Tuning a minibinder against an unannotated Patulibacter protein

The target is an unannotated protein from Patulibacter, or possibly one domain of it.

Target sequence: MPLARSTLSLVKTGVRPREFELREDGRALGSLRLGPGRAPAEATVGHRSWTLTPGACRSSVDALAADGGVGAALRAGHITLAGDRRPFATWRRNRTVGACAELAADGSTATLRIRRRTAPGLDVSIDGDLLERELLVLLAGYDLLR

Starting binder, 72 residues: MKIEDGILYLPLEYKEGGEKEKEIWLFDAEDAEEELKALLKWVEEADNPEEVKQAKKEIKKALKELRKLKKQ

All structures and effects described here are a model's predictions, plausible but untested by experiment.

What happens when the starting binder takes L12V and E35Q? The pair is predicted to weaken binding sharply. The binder's L12 only grazes the target's V97, but E35, on the first helix, forms salt bridges with the target's K12, R18 and R116. Glutamine has a similar shape without the charge, a likely cost beside these basic residues. The mutant cannot be placed reliably on the target, and the starting design remains the incumbent, the best so far.

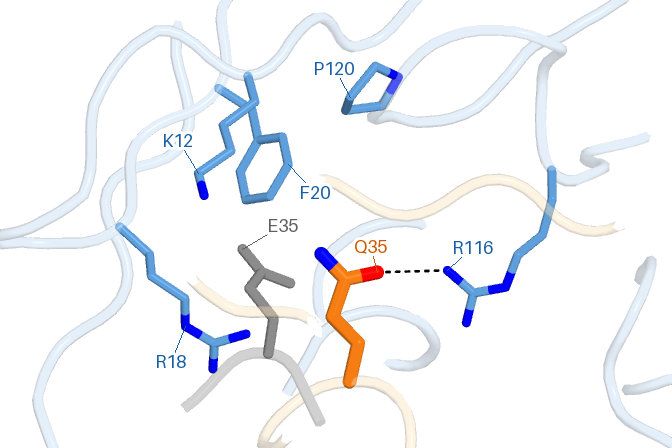
E35Q, with the old side chain in gray, the new one in orange, and target residues K12, R18, F20, R116 and P120 in blue. Throughout, dashed lines are the polar contacts of just the one model drawn; the discussion ignores those that don't recur across predictions.

How does the binder respond to E23W with E34A? Binding is predicted to weaken greatly, so neither is kept. In the incumbent, E23 on the third strand rests against the target's T118, while E34 on the first helix hardly reaches the target's R18. No dependable complex emerges for the mutant. The bulk of tryptophan may be responsible, or the removal of two acids facing a basic surface.

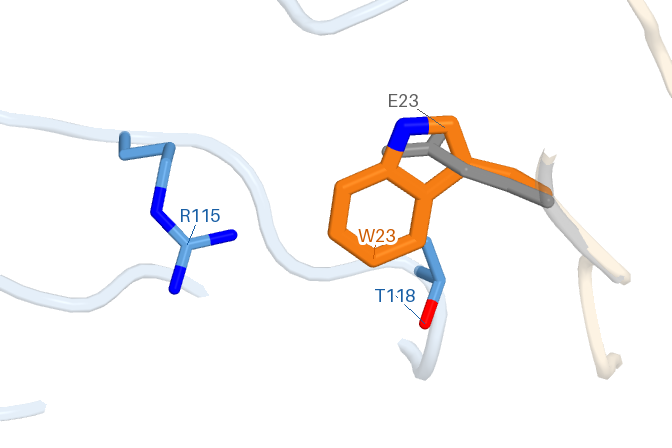
E23W, overlaid on the incumbent's pose, beside target residues R115 and T118.

What if two tryptophans shrink, through W25F and W42V? This is predicted to strengthen binding, and the mutant becomes the incumbent. On the third strand, F25 keeps the tryptophan's contacts with the target's V97, R116 and T118. On the first helix, W42 lies against the target's R93, R95, A99 and L144 and hydrogen-bonds to the T96 backbone, whereas V42 only skims the surface. The binder's A38 gains contact with the target's L145, though its E30, E45 and D47 each lose an interaction. Perhaps less bulk lets the helix settle differently, but neither substitution can be credited alone.

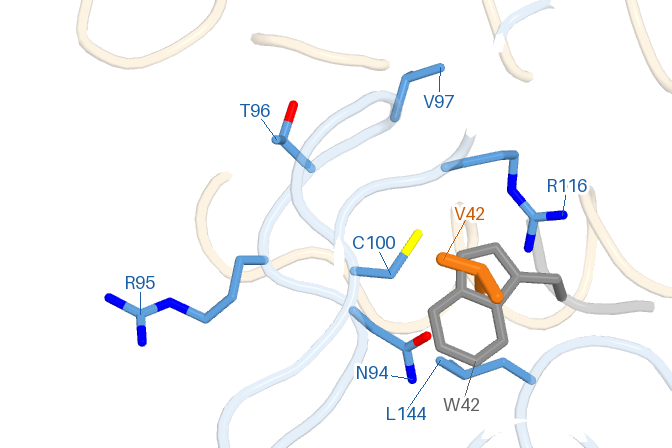
W42V among target residues N94, R95, T96, V97, C100, R116 and L144.

What do E21V, K41N and D47E do together? They are predicted to strengthen binding, and all three carry forward. Binder position 21 has no steady target contact either way. On the first helix, K41 hydrogen-bonds to the backbone of the target's D143 but sits near its positive R146; neutral N41 instead lies against the target's R58, which may relieve repulsion. In the following loop, E47 keeps the salt bridge to the target's R92 and the backbone bond to its N94, while a salt bridge to its R95 becomes a packing contact. The binder's E30 also regains a backbone hydrogen bond to the target's R16, and its E35 now meets the target's P120.

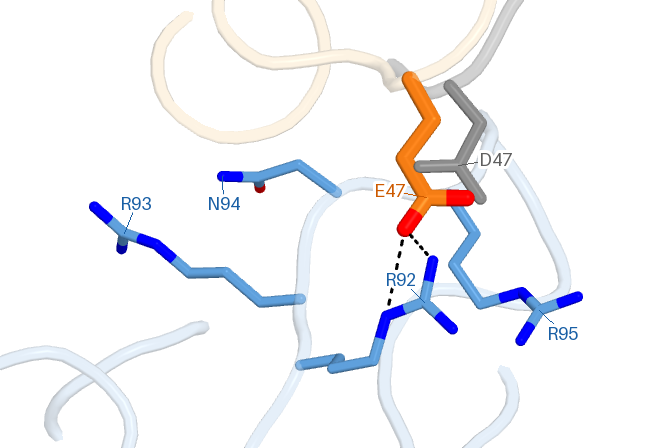
D47E alongside target residues R92, R93, N94 and R95.

Where do F25Q, D31S and E35M lead? The model predicts much weaker binding and finds no convincing placement, so the incumbent stays. Its F25 covers the target's V97, R116 and T118, its loop residue D31 pairs with the target's K12, and its E35 bridges the target's K12 and R18. Removing an aromatic ring and two charges probably undermines both packing and electrostatic attraction.

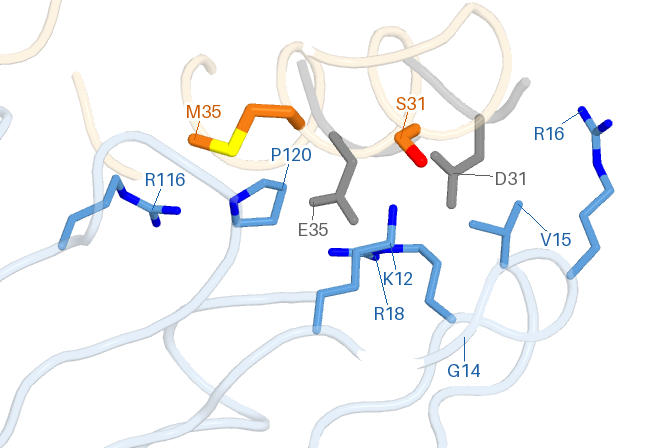
E35M and D31S, overlaid on the incumbent's pose, with target residues including K12, V15, R18 and P120.

How about A38M and E45K, both on the first helix? These are predicted to weaken binding severely and are dropped. The binder's small A38 fits against the target's L145 and R146, and its E45 forms a salt bridge with the target's R93 and a hydrogen bond with N94. Methionine could crowd the first site and lysine could be repelled at the second, although the mutant's position is too uncertain to show either.

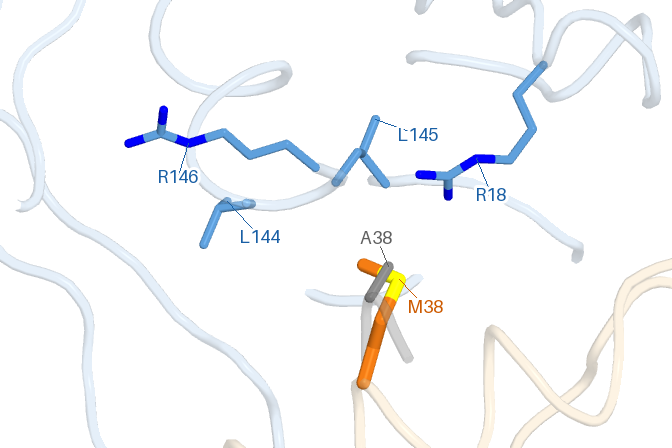
A38M near target residues R18, L144, L145 and R146.

What comes of G17D with V52A? Predicted binding is essentially unchanged, and the incumbent holds. Binder position 17 lies in a loop with no lasting target contact before or after. On the second helix, V52 touches the target's V97, which the shorter alanine scarcely reaches, and the binder's F25 loses its V97 contact too. That packing appears dispensable in this combination.

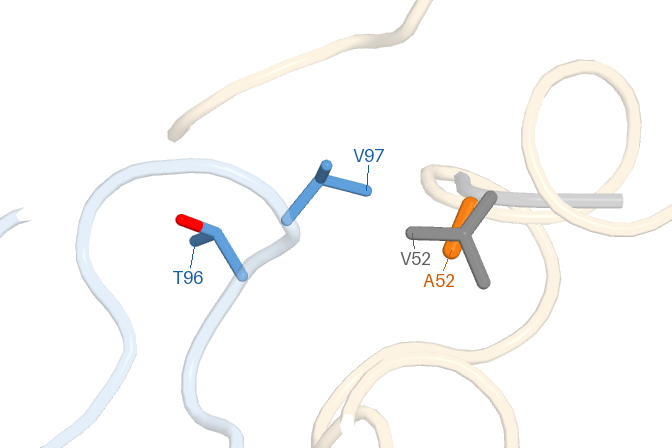
V52A next to target residues T96 and V97.

What is the effect of F25Y and L26P on the third strand? The combination is predicted to weaken binding and is set aside. Y25 still meets the target's V97 and R116 but no longer T118. The binder's L26 shares a backbone hydrogen bond with that same T118; proline, which has no backbone NH, merely rests against the target's T118, A119 and P120. The missing bond may contribute, but the binder's E35 and V52 lose packing as well.

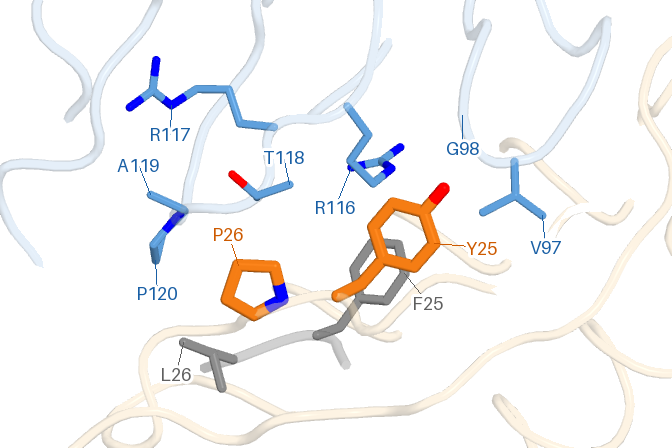
F25Y and L26P with target residues V97, G98 and R116 through P120.

And if F25Y is paired with E35R? A large weakening of binding is predicted, with no trustworthy bound arrangement, and the incumbent stands. Tyrosine adds just a hydroxyl to the ring facing the target's V97, R116 and T118. Arginine reverses the charge that pairs with the target's K12 and R18. Repulsion is the more obvious suspect, though neither substitution is tested alone.

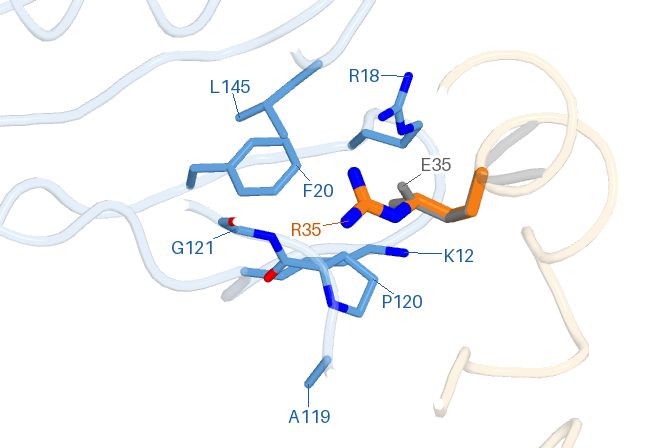
E35R, overlaid on the incumbent's pose, with target residues including K12, R18, F20 and P120.

How does a mutant with L26R, D31T and E45K fare? It is predicted to bind far more weakly and goes no further. The incumbent uses L26 for the backbone bond to the target's T118, and D31 and E45 for salt bridges to the target's K12 and R93. The model cannot settle on a complex for the mutant. Removing two acids while adding two bases plausibly suits this arginine-rich surface poorly.

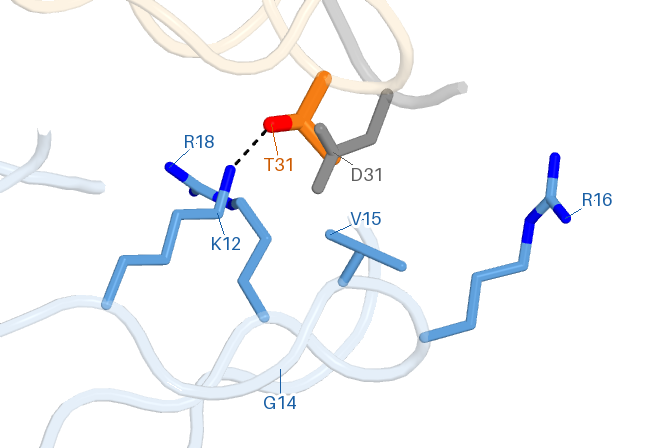
D31T beside target residues K12, G14, V15, R16 and R18.

What follows from F25L, E35W and N48Q? Together they are predicted to weaken binding drastically, leaving the incumbent in place. The binder's loop residue N48 only brushes the target's R95, whereas F25 and E35 are well engaged. Leucine offers the target's R116 and T118 no flat ring, and tryptophan cannot form salt bridges with its K12 and R18. As with every other mutant that replaces E35, no reliable pose results.

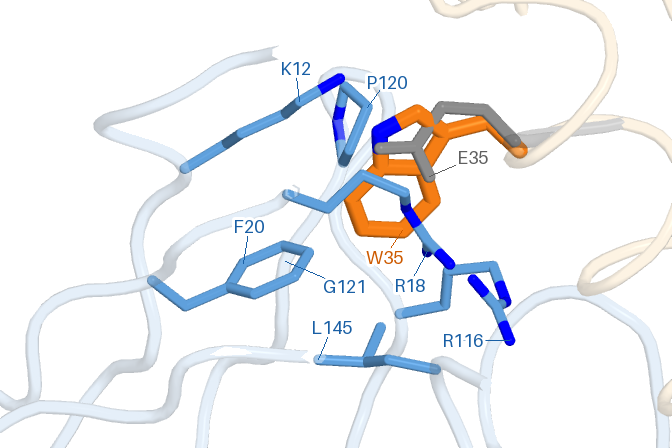
E35W, overlaid on the incumbent's pose, with target residues including K12, R18, R116 and P120.

What if E16A and D31N neutralize two acids? Binding is predicted to weaken markedly, and both are discarded. On the second strand, A16 still touches the target's T96 but gives up glutamate's contact with A99 and salt bridge with R115. The binder's N31 hydrogen-bonds to the target's K12 and V15 backbone, replacing a salt bridge to K12. Its D28, E30 and N41 lose contacts too. Neutral hydrogen bonds may be a poor replacement for charge pairs here.

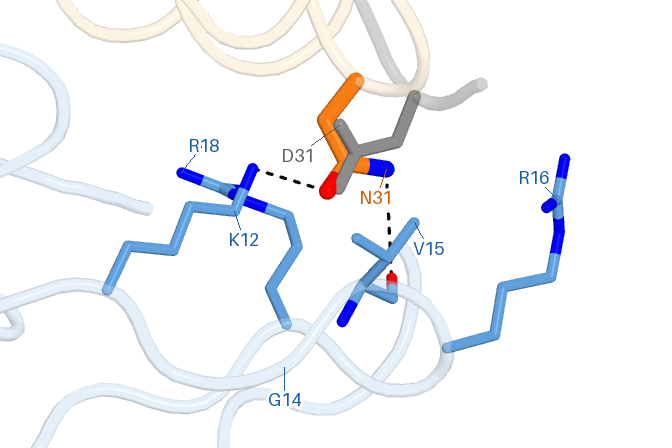
D31N with target residues K12, G14, V15, R16 and R18.

How do Y14V and E45N affect the complex? They are predicted to weaken binding, so the incumbent continues. On the second strand, V14 contacts the target's V97 as tyrosine does. N45, however, only skirts the target's R58, R93 and N94, without glutamate's salt bridge or hydrogen bond, and the binder's E47 slips off the target's R95. The contacts point toward position 45, without clearing Y14V.

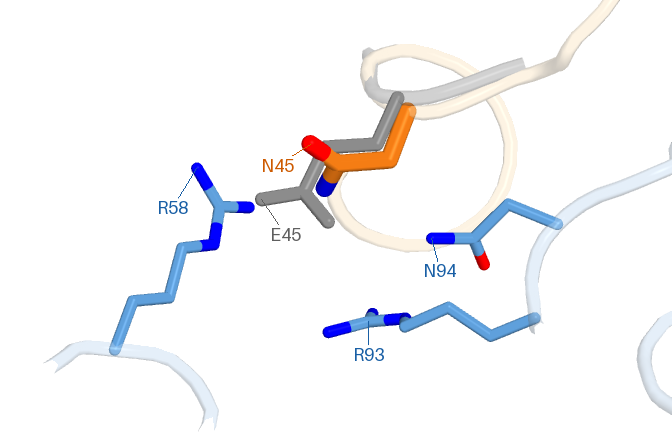
E45N near target residues R58, R93 and N94.

What about Y14F, E23M and F25H, all on the binder's strands? This set is predicted to weaken binding substantially and is not retained. F14 still meets the target's V97, and M23 its T118. The visible difference is H25, which makes only glancing contact where phenylalanine sits against the target's V97, R116 and T118. A smaller, more polar ring may cover that patch poorly, and the lost charge at binder position 23 could add to the cost.

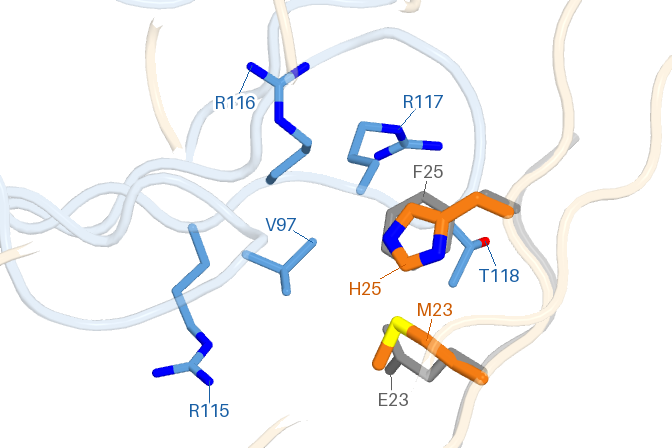
F25H and E23M with target residues V97, R115, R116, R117 and T118.

What happens when E13S accompanies V52A? The pair is predicted to strengthen binding, making this mutant the incumbent. Position 13, on the binder's second strand, has no steady target contact as either residue. As before, A52 hardly reaches the target's V97, and the binder's F25 lets go of it. Since V52A with G17D makes no predicted difference, E13S may be helping, but the contacts do not explain the gain.

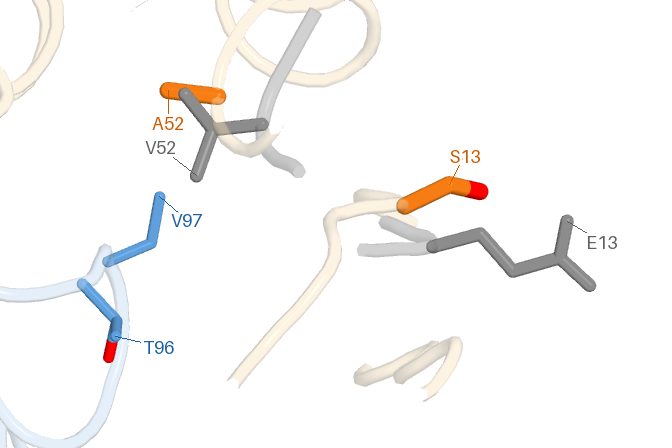
V52A and E13S, shown with target residues T96 and V97.

Where do L26M and E30W take the design? They are predicted to weaken binding considerably, and neither carries forward. M26 preserves the backbone bond to the target's T118. In the binder's loop, W30 leans on the target's V15 and R16 but lacks E30's backbone hydrogen bond to R16. The binder's D28 also loses its salt bridge to the target's K12, and its F27 and E35 lose packing, suggesting a disturbance that spreads beyond the substituted residues.

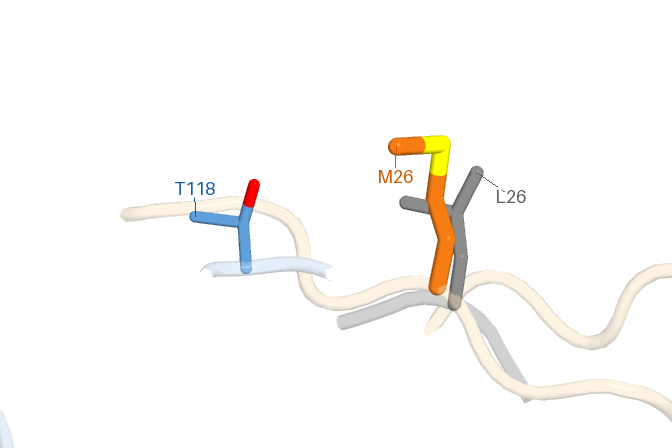
L26M beside target residue T118.

What results from the neighboring substitutions L26F and F27I? Much weaker binding is predicted, and the incumbent is unchanged. F26 lies against the target's T118 and A119 but loses the backbone bond, while I27 scarcely reaches the target's P120, which F27 contacts. The binder's E35 also stops packing against the target's R18. Aromatic rings often stack well on proline, so moving the ring one position may spoil a specific fit.

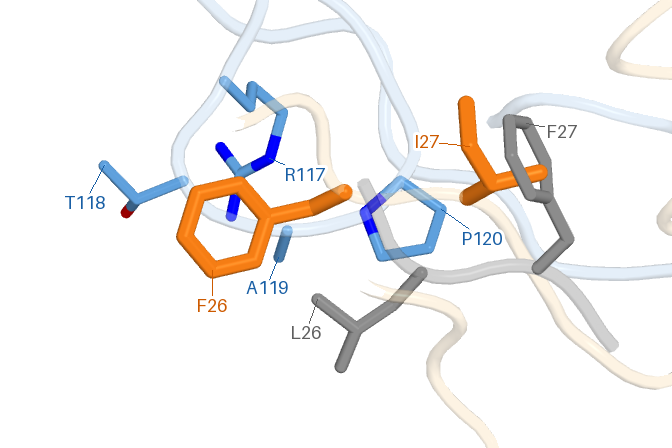
L26F and F27I along target residues R117, T118, A119 and P120.

How does E30R with V43I turn out? It is predicted to weaken binding greatly and is left behind. On the first helix, I43 makes fuller contact with the target's V97 than valine does. The binder's R30 still touches the target's V15 but loses the backbone hydrogen bond to R16, and brings positive charge to an already basic patch. The binder's E23 and F27 lose packing and its D28 loses a salt bridge, apparently outweighing any benefit from isoleucine.

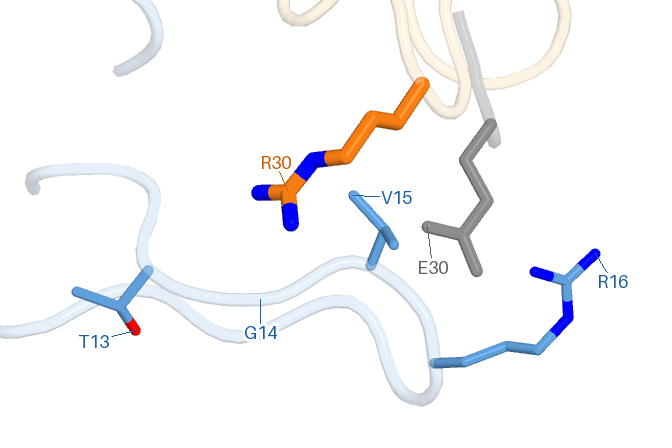
E30R near target residues T13, G14, V15 and R16.

The best design overall carries E13S, E21V, W25F, K41N, W42V, D47E and V52A. It is predicted to bind far more strongly than the starting binder, with a confidently modelled interface.

Final sequence: MKIEDGILYLPLSYKEGGEKVKEIFLFDAEDAEEELKALLNVVEEAENPEEAKQAKKEIKKALKELRKLKKQ

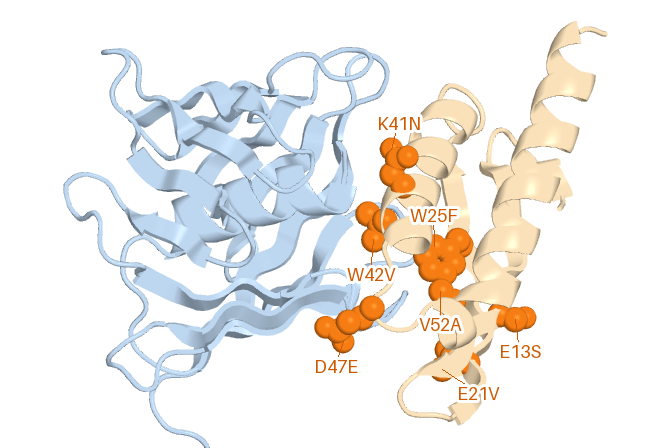
The final complex, with the target in pale blue, the binder in pale orange and side chains that differ from the start as orange spheres.

The predictions favor a binder that meets this basic target with well-placed acids. The binder's D28, D31 and E35 gather around the target's K12, with E35 also reaching R18. Its E16 and E23 pair with the target's R115, and its E45 and E47 with the target's R93 and R92. Every mutant replacing D31, E35 or E45 is predicted to bind more weakly, although each carries other substitutions too.

Along the binder's third strand, the model favors phenylalanine at 25 against the target's R116 and T118, leucine at 26 with its backbone bonded to T118, and phenylalanine at 27 against P120. The binder's Y14 covers the target's V97 and G98, and its E30 holds the target's loop at V15 and R16. On the first helix, the preferred design uses modest side chains: alanine at 38, neutral asparagine at 41 and valine at 42. The predictions argue against positive charges at binder positions 30, 35 and 45, polar replacements for F25, and changes that break the backbone bond at 26.